# Reading a carrier protein's serine face with a nanobody

The most distinctive residue on this site is a serine in a GGQS motif, the kind of serine to which carrier proteins typically attach their phosphopantetheine arm. The target is a carrier domain-containing protein from Streptomyces, and the binder is a nanobody. Every structure and every outcome here is computed; no change in binding has been measured, and whether any design really binds is unknown.

Target sequence: MTPPQSLDDDAGDIMATQLAQAWHMTFGTPPDESSNFYEAGGQSIDAARMASAAAQSLPQVEDLDAHLMTSLLNEERWADVVRSGREFIAQSPRDPDLGTAG

That serine is S44. Around it lie greasy helical residues (A66, M69, L73, F88), polar ones (Y38, H67, T70, N74) and a scatter of acids (D63, E75, E76, E87). A binder here has to satisfy both grease and negative charge.

Starting nanobody, the first reference: QVQLQESGGGLVQPGGSLRLSCAASGRISNIISSSWFRQAPGKEREFVAVAVERRGKTFYADSVQGRFTVSRDDAKNTVYLQMNSLKPEDTAVYYCAITGRDERGRYRVYWGQGTQVTVSS

Predicted structure:
Amino acid sequence: MTPPQSLDDDAGDIMATQLAQAWHMTFGTPPDESSNFYEAGGQSIDAARMASAAAQSLPQVEDLDAHLMTSLLNEERWADVVRSGREFIAQSPRDPDLGTAG
Amino acid sequence: QVQLQESGGGLVQPGGSLRLSCAASGRISNIISSSWFRQAPGKEREFVAVAVERRGKTFYADSVQGRFTVSRDDAKNTVYLQMNSLKPEDTAVYYCAITGRDERGRYRVYWGQGTQVTVSS
């Protein structure tokens, strides 16, 4: 069973949107699926700042800022950053013991 | 279950050095990054340094660049922060964080409890 679609999908959508806006503000152009943080000219302080900005919209997702910072610095492509962020959000134990719901 | 514990903090004079250690109580088999953050009283937690394992790269906040070095000893399961040329503005509680996957493949961020660094004459 998958988690309730609207809750996790909404959070993932918010994360992706906020992170893309932070990317746009930092680099002057929106990311596309193949955008690479280092090729765009990103530095570690940018990754920390961008991750923090995106995570502020989802304070209920513990440690999201640390995860997104790591992902920006680790992943080759924007698509992979977004995918890992959605995976992080979806794995939350917010309802891990709801049982077999779904 | 895995817990991180920082050590090596203390009182040091300006210009001095400290080496912080961060030991994990258990194995973290898929480490992605090892980071240091710090928090001074009344301020938000701020990024200090990160080592990204897969890329073999380290990154630093502008305020510590050239003075601090992050490293990891895999055999000892320990992350280090060498802090040189310390300044009063480096005074803070320092926290280590490790991002990785647990044995079930889920992303985890592990935090230490913090160690106080005080730079004062």

Numbers simply count along each chain, so they do not follow an antibody numbering scheme.

## 1. S35N and V109L

Problem: S35 in CDR1 sits near the target's M69, and V109 in CDR3 nestles against D63 and A66. Can both side chains grow, through S35N and V109L?

Solution: The pair is strongly disfavored by the calculation, and the reference stays. The model settles on no reliable pose, so there are no new contacts to read. Added bulk in a close-fitting spot may be the trouble, but the two replacements are not separated.

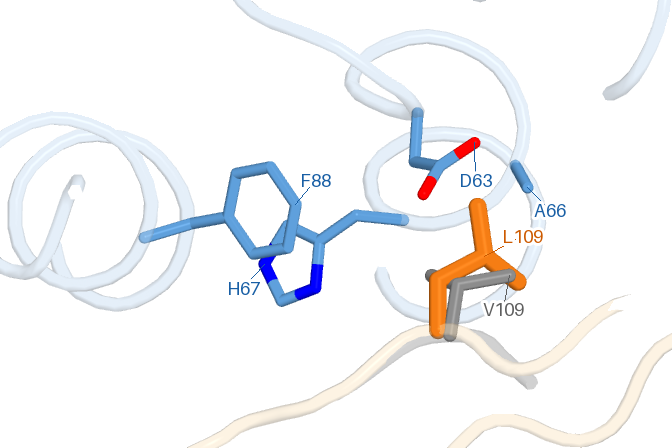
V109L laid onto the earlier design's pose, with the old side chain gray, the new one orange and the target's D63, A66, H67 and F88 blue. The close-ups each come from a single predicted structure, whose polar contacts are dashed; the description keeps to bonds found in a majority of the models.

## 2. R106F and V109P

Problem: R106 in CDR3 only grazes the target's Q91. What happens if it becomes aromatic, R106F, while V109 becomes a rigid proline, V109P?

Solution: This variant is predicted to bind much worse, so the reference is kept. Again no dependable pose emerges. Proline restricts the backbone, which could disturb the loop, yet the replacements came together and neither can be blamed alone.

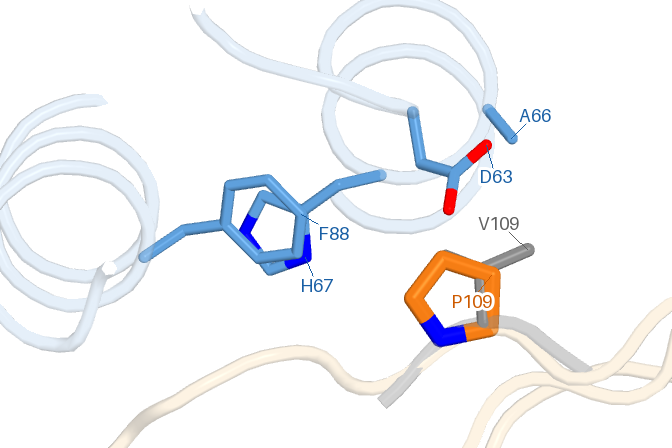
V109P laid onto the earlier design's pose, near the target's D63, A66, H67 and F88.

## 3. T99F

Problem: T99, also in CDR3, rests against the target's T70. Would a large aromatic ring, T99F, cover more surface?

Solution: T99F is predicted to be severely harmful, and the reference does not change. The threonine's contact with T70 gives way to an interface the model cannot place with confidence. Phenylalanine is much bigger and has no polar group, so it probably suits this small, partly polar spot poorly.

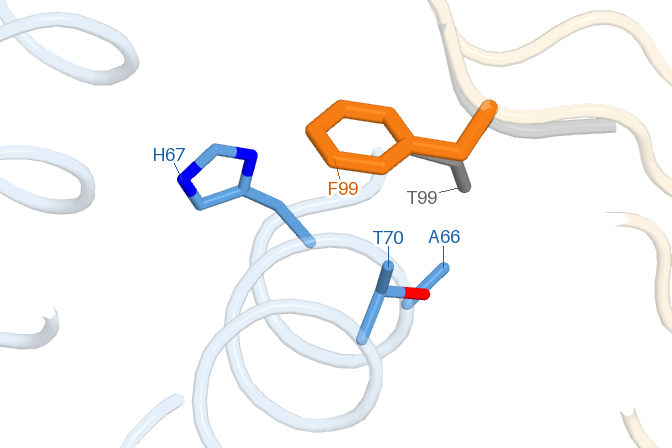
T99F beside the target's A66, H67 and T70.

## 4. Y107L

Problem: Y107 in CDR3 lies against the target's H67, S84, E87 and F88, while its backbone hydrogen-bonds to Q91. Can leucine, a smaller and purely greasy side chain, do the same work in Y107L?

Solution: In this background the answer is a firm no: the calculation disfavors Y107L by a wide margin, and the tyrosine stays in the reference. No trustworthy pose is found for the variant. The lost contacts show what the tyrosine was doing, but not why leucine fails so badly.

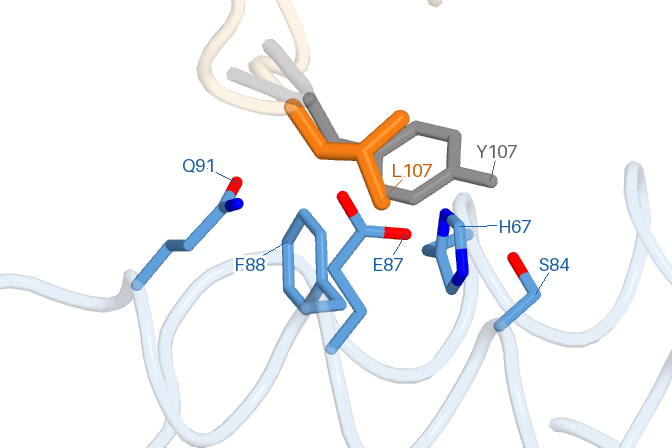
Y107L and the target's H67, S84, E87, F88 and Q91.

## 5. S33G and K57R

Problem: S33 in CDR1 hydrogen-bonds to the target's T70, whereas K57 in CDR2 has no steady partner. What if the first loses its side chain, S33G, and the second becomes arginine, K57R?

Solution: The pair is favored by the calculation and becomes the new reference. G33 keeps only a light touch on T70, but R57 now lies against Y38. The pose shifts as well: the backbones of E53 and R54 gain hydrogen bonds to N74, while I32, F47 and V50 each lose a contact. Arginine's longer reach may help at position 57, though the gain belongs to the pair.

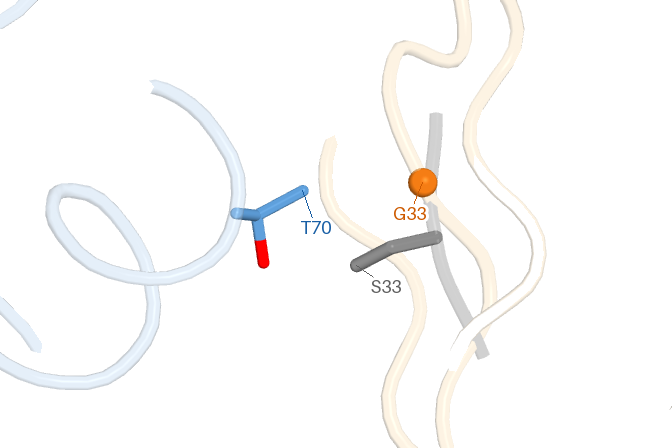
S33G next to the target's T70.

## 6. V52L

Problem: V52 in CDR2 fits against the target's L73 and N74. Does one extra carbon, V52L, improve a greasy contact?

Solution: V52L is predicted to bind far worse, and the reference holds. Its valine contacts are replaced by no pose worth trusting. Since leucine is just as greasy, size is the likelier problem, which suggests a snug fit here.

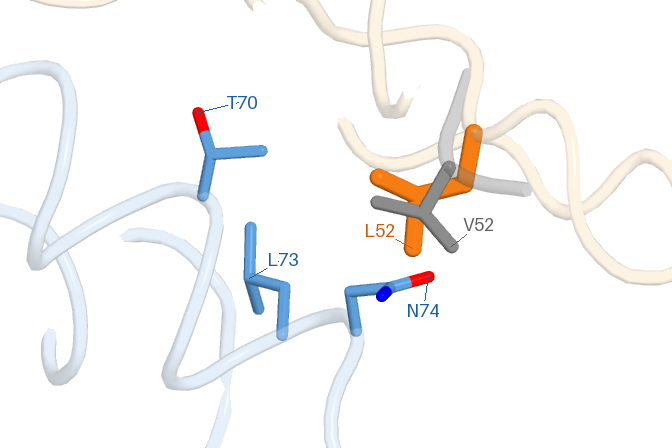
V52L with the target's T70, L73 and N74.

## 7. R108F

Problem: R108 in CDR3 makes only slight contact with the target's F88. Could an aromatic side chain, R108F, make more of that neighbor?

Solution: The calculation strongly disfavors R108F, so arginine remains in the reference. The model finds no convincing pose. The arginine's faint contact does not explain so large a loss.

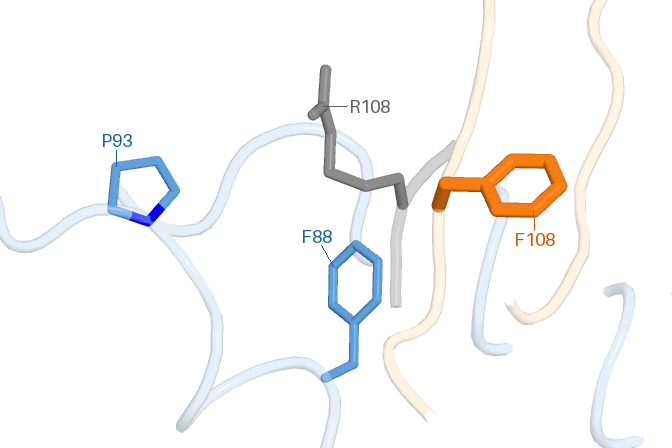
R108F near the target's F88 and P93.

## 8. V109M

Problem: In the current reference, V109 touches D63, A66, H67 and F88 of the target. Can a longer, flexible greasy side chain, V109M, hold them all?

Solution: V109M is predicted to be harmful, and the reference is unchanged. Methionine keeps D63 and A66 but loses H67 and F88. Its extra length seems to fit this pocket less well than compact valine does.

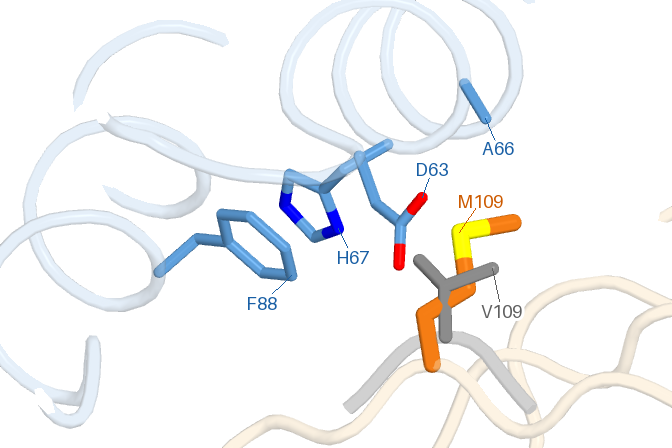
V109M among the target's D63, A66, H67 and F88.

## 9. R55Y

Problem: R55 in CDR2 forms a salt bridge with the target's E76. Is the charge needed, or will the neutral hydroxyl of R55Y do?

Solution: R55Y is predicted to be harmless, neither gaining nor losing noticeably, and the reference keeps its arginine. Y55 trades the salt bridge for a hydrogen bond to the same E76. A polar partner for the acid may be enough.

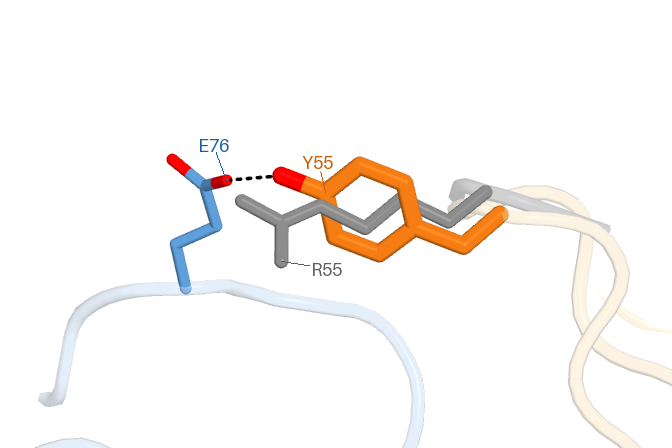
R55Y facing the target's E76.

## 10. Y107L

Problem: Y107L returns, now on the background carrying G33 and R57. Here Y107 meets the target's H67, E87 and F88, with its backbone still bonded to Q91. Does the new setting change the answer?

Solution: It does. Y107L is now predicted to bind better, and it joins the reference. L107 keeps H67, F88 and the backbone bond to Q91, giving up E87; V109 also loses A66. Leucine's greasy surface may suffice in this shifted pose, but the contacts do not reveal why the two backgrounds disagree.

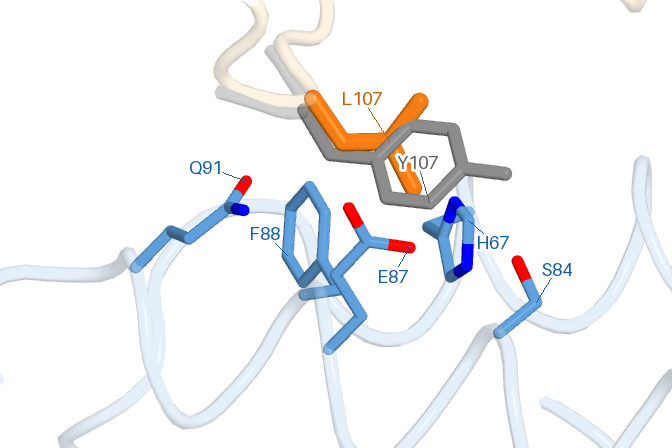
Y107L in the newer background, with the target's H67, S84, E87, F88 and Q91.

## 11. R54E and R57H

Problem: R54 in CDR2 bonds to N74 through both backbone and side chain, and pairs its charge with the target's E75. R57 hydrogen-bonds to Y38. What if they become an acid, R54E, and a smaller ring, R57H?

Solution: The double variant is predicted to be harmful, leaving the reference in place. E54 keeps its backbone bond to N74 but sits close to E76, which carries the same charge, and H57 loses its hold on Y38. Either loss could contribute; this trial cannot say which matters.

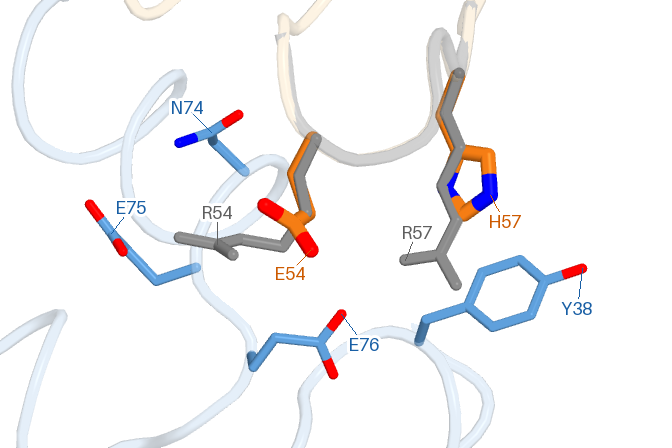
R54E and R57H around the target's Y38, N74, E75 and E76.

## 12. G105L

Problem: G105 in CDR3 passes close to the target's E87 and Q91 without gripping them. Does a greasy side chain, G105L, find something to hold?

Solution: G105L makes no real difference in the prediction, and the reference keeps glycine. L105 has the same faint contacts as before, although V109 regains A66. The new side chain probably adds little because it finds no greasy partner.

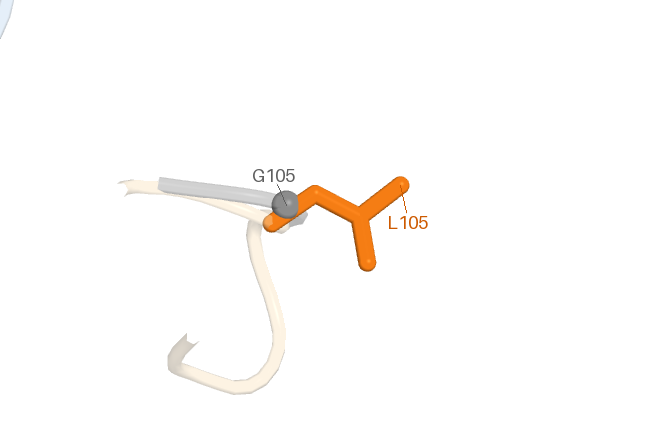
G105L, with no target residue close enough to be drawn.

## 13. T99N

Problem: T99 now has only light contact with the target's H67 and T70. Would an amide in its place, T99N, engage this polar patch?

Solution: T99N is favored by the calculation and becomes the new reference. The side chain of N99 hydrogen-bonds to T70 and to the backbone of A66, and V109 touches A66 again. A modest polar side chain appears to suit a spot that offers hydrogen-bonding partners.

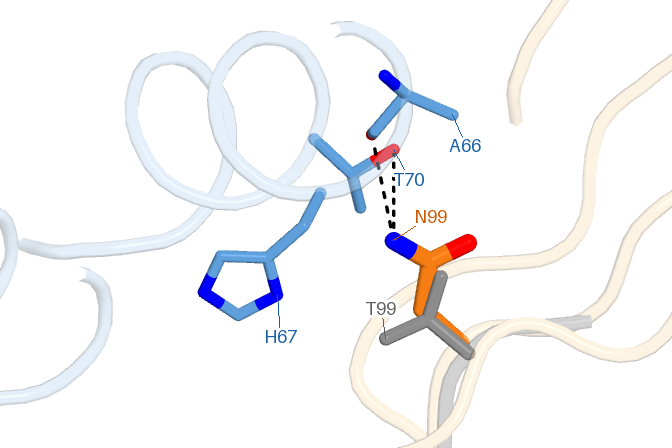
T99N with the target's A66, H67 and T70.

## 14. L107N

Problem: L107 rests on the target's E87 and F88, with its backbone bonded to Q91. Can a polar side chain, L107N, take over?

Solution: L107N is predicted to bind worse, so leucine stays in the reference. N107 retains F88 and the backbone bond but loses E87. A polar amide is likely a weaker match than leucine for the greasy ring of F88.

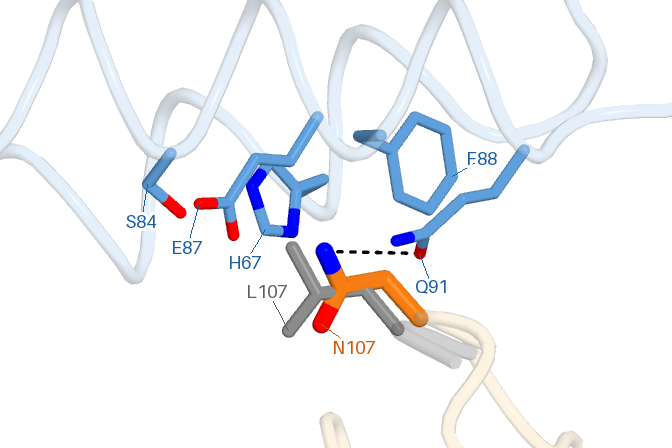
L107N near the target's H67, S84, E87, F88 and Q91.

## 15. I32L

Problem: I32 in CDR1 leans on the target's T70. Does the shape of this greasy side chain matter, as I32L asks?

Solution: Hardly, it seems: I32L is predicted to be harmless, and the reference stands. L32 spreads into glancing contacts with H67, T70 and N74. The two side chains are similar in size and greasiness, which fits the even result.

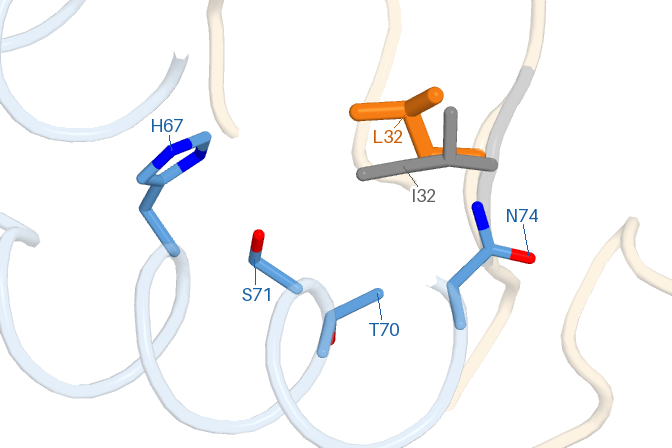
I32L beside the target's H67, T70, S71 and N74.

## 16. R54D

Problem: R54 still pairs with the target's E75 and bonds to N74. What does reversing its charge cost when R54D is made alone?

Solution: Little or nothing, by this prediction; the variant comes out level, and the reference is retained. D54 loses the salt bridge and its contact with E76 but keeps the backbone bond to N74. That surviving bond may carry much of this position's value.

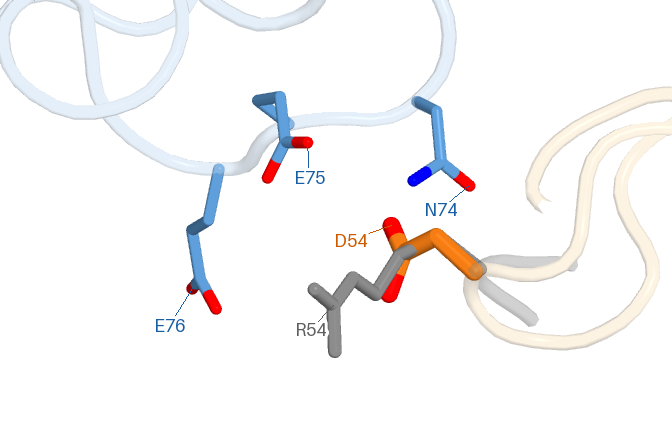
R54D with the target's N74, E75 and E76.

## 17. R106K

Problem: R106 lies along the target's Q91. Is arginine itself needed, or will another positive side chain serve, as in R106K?

Solution: Lysine is predicted to do equally well, with no clear change, and the reference keeps R106. K106 preserves the contact with Q91. Both side chains are long and positively charged, a plausible reason for the tie.

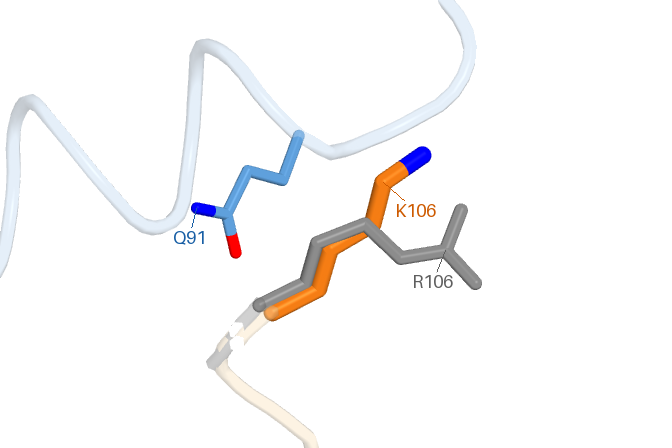
R106K next to the target's Q91.

## The design that comes out ahead

The overall best is the variant from trial 13, carrying S33G, K57R, Y107L and T99N. It is predicted to bind far better than the starting nanobody, with a confidently modelled interface.

Final sequence: QVQLQESGGGLVQPGGSLRLSCAASGRISNIIGSSWFRQAPGKEREFVAVAVERRGRTFYADSVQGRFTVSRDDAKNTVYLQMNSLKPEDTAVYYCAINGRDERGRLRVYWGQGTQVTVSS

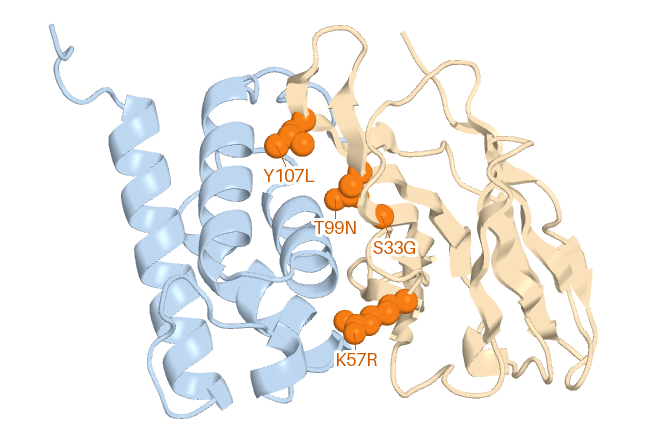
The whole final complex, with the target pale blue, the binder pale orange and the side chains that differ from the start shown as orange spheres.

## What this target wants from a binder

The predictions favor a compact greasy core in the binder. Keep valine at 52, where leucine is strongly disfavored, and at 109, where methionine alone is harmful and leucine and proline fail in company with other edits. Position 32 accepts isoleucine or leucine. At 107, leucine is preferred to asparagine in the later background, though its advantage over tyrosine depends on the setting.

Position 99 wants a modest polar side chain that can reach T70 and the backbone of A66; a large aromatic is to be avoided. At 57, arginine reaches Y38, but its benefit was seen only together with S33G, and the harm from histidine only together with R54E.

The target's acids invite positive or polar partners, but not every salt bridge looks essential. Tyrosine can replace R55, and aspartate can replace R54, whose backbone bond to N74 persists. Position 106 takes arginine or lysine. R108 is best left alone, though its contacts do not say why, and filling G105 brings no clear gain.

F47 and F59, which cover S44 and its greasy surroundings, and R101, which pairs with E87, were never varied. Their modelled contacts argue for keeping them, but their importance is untested even in the calculation.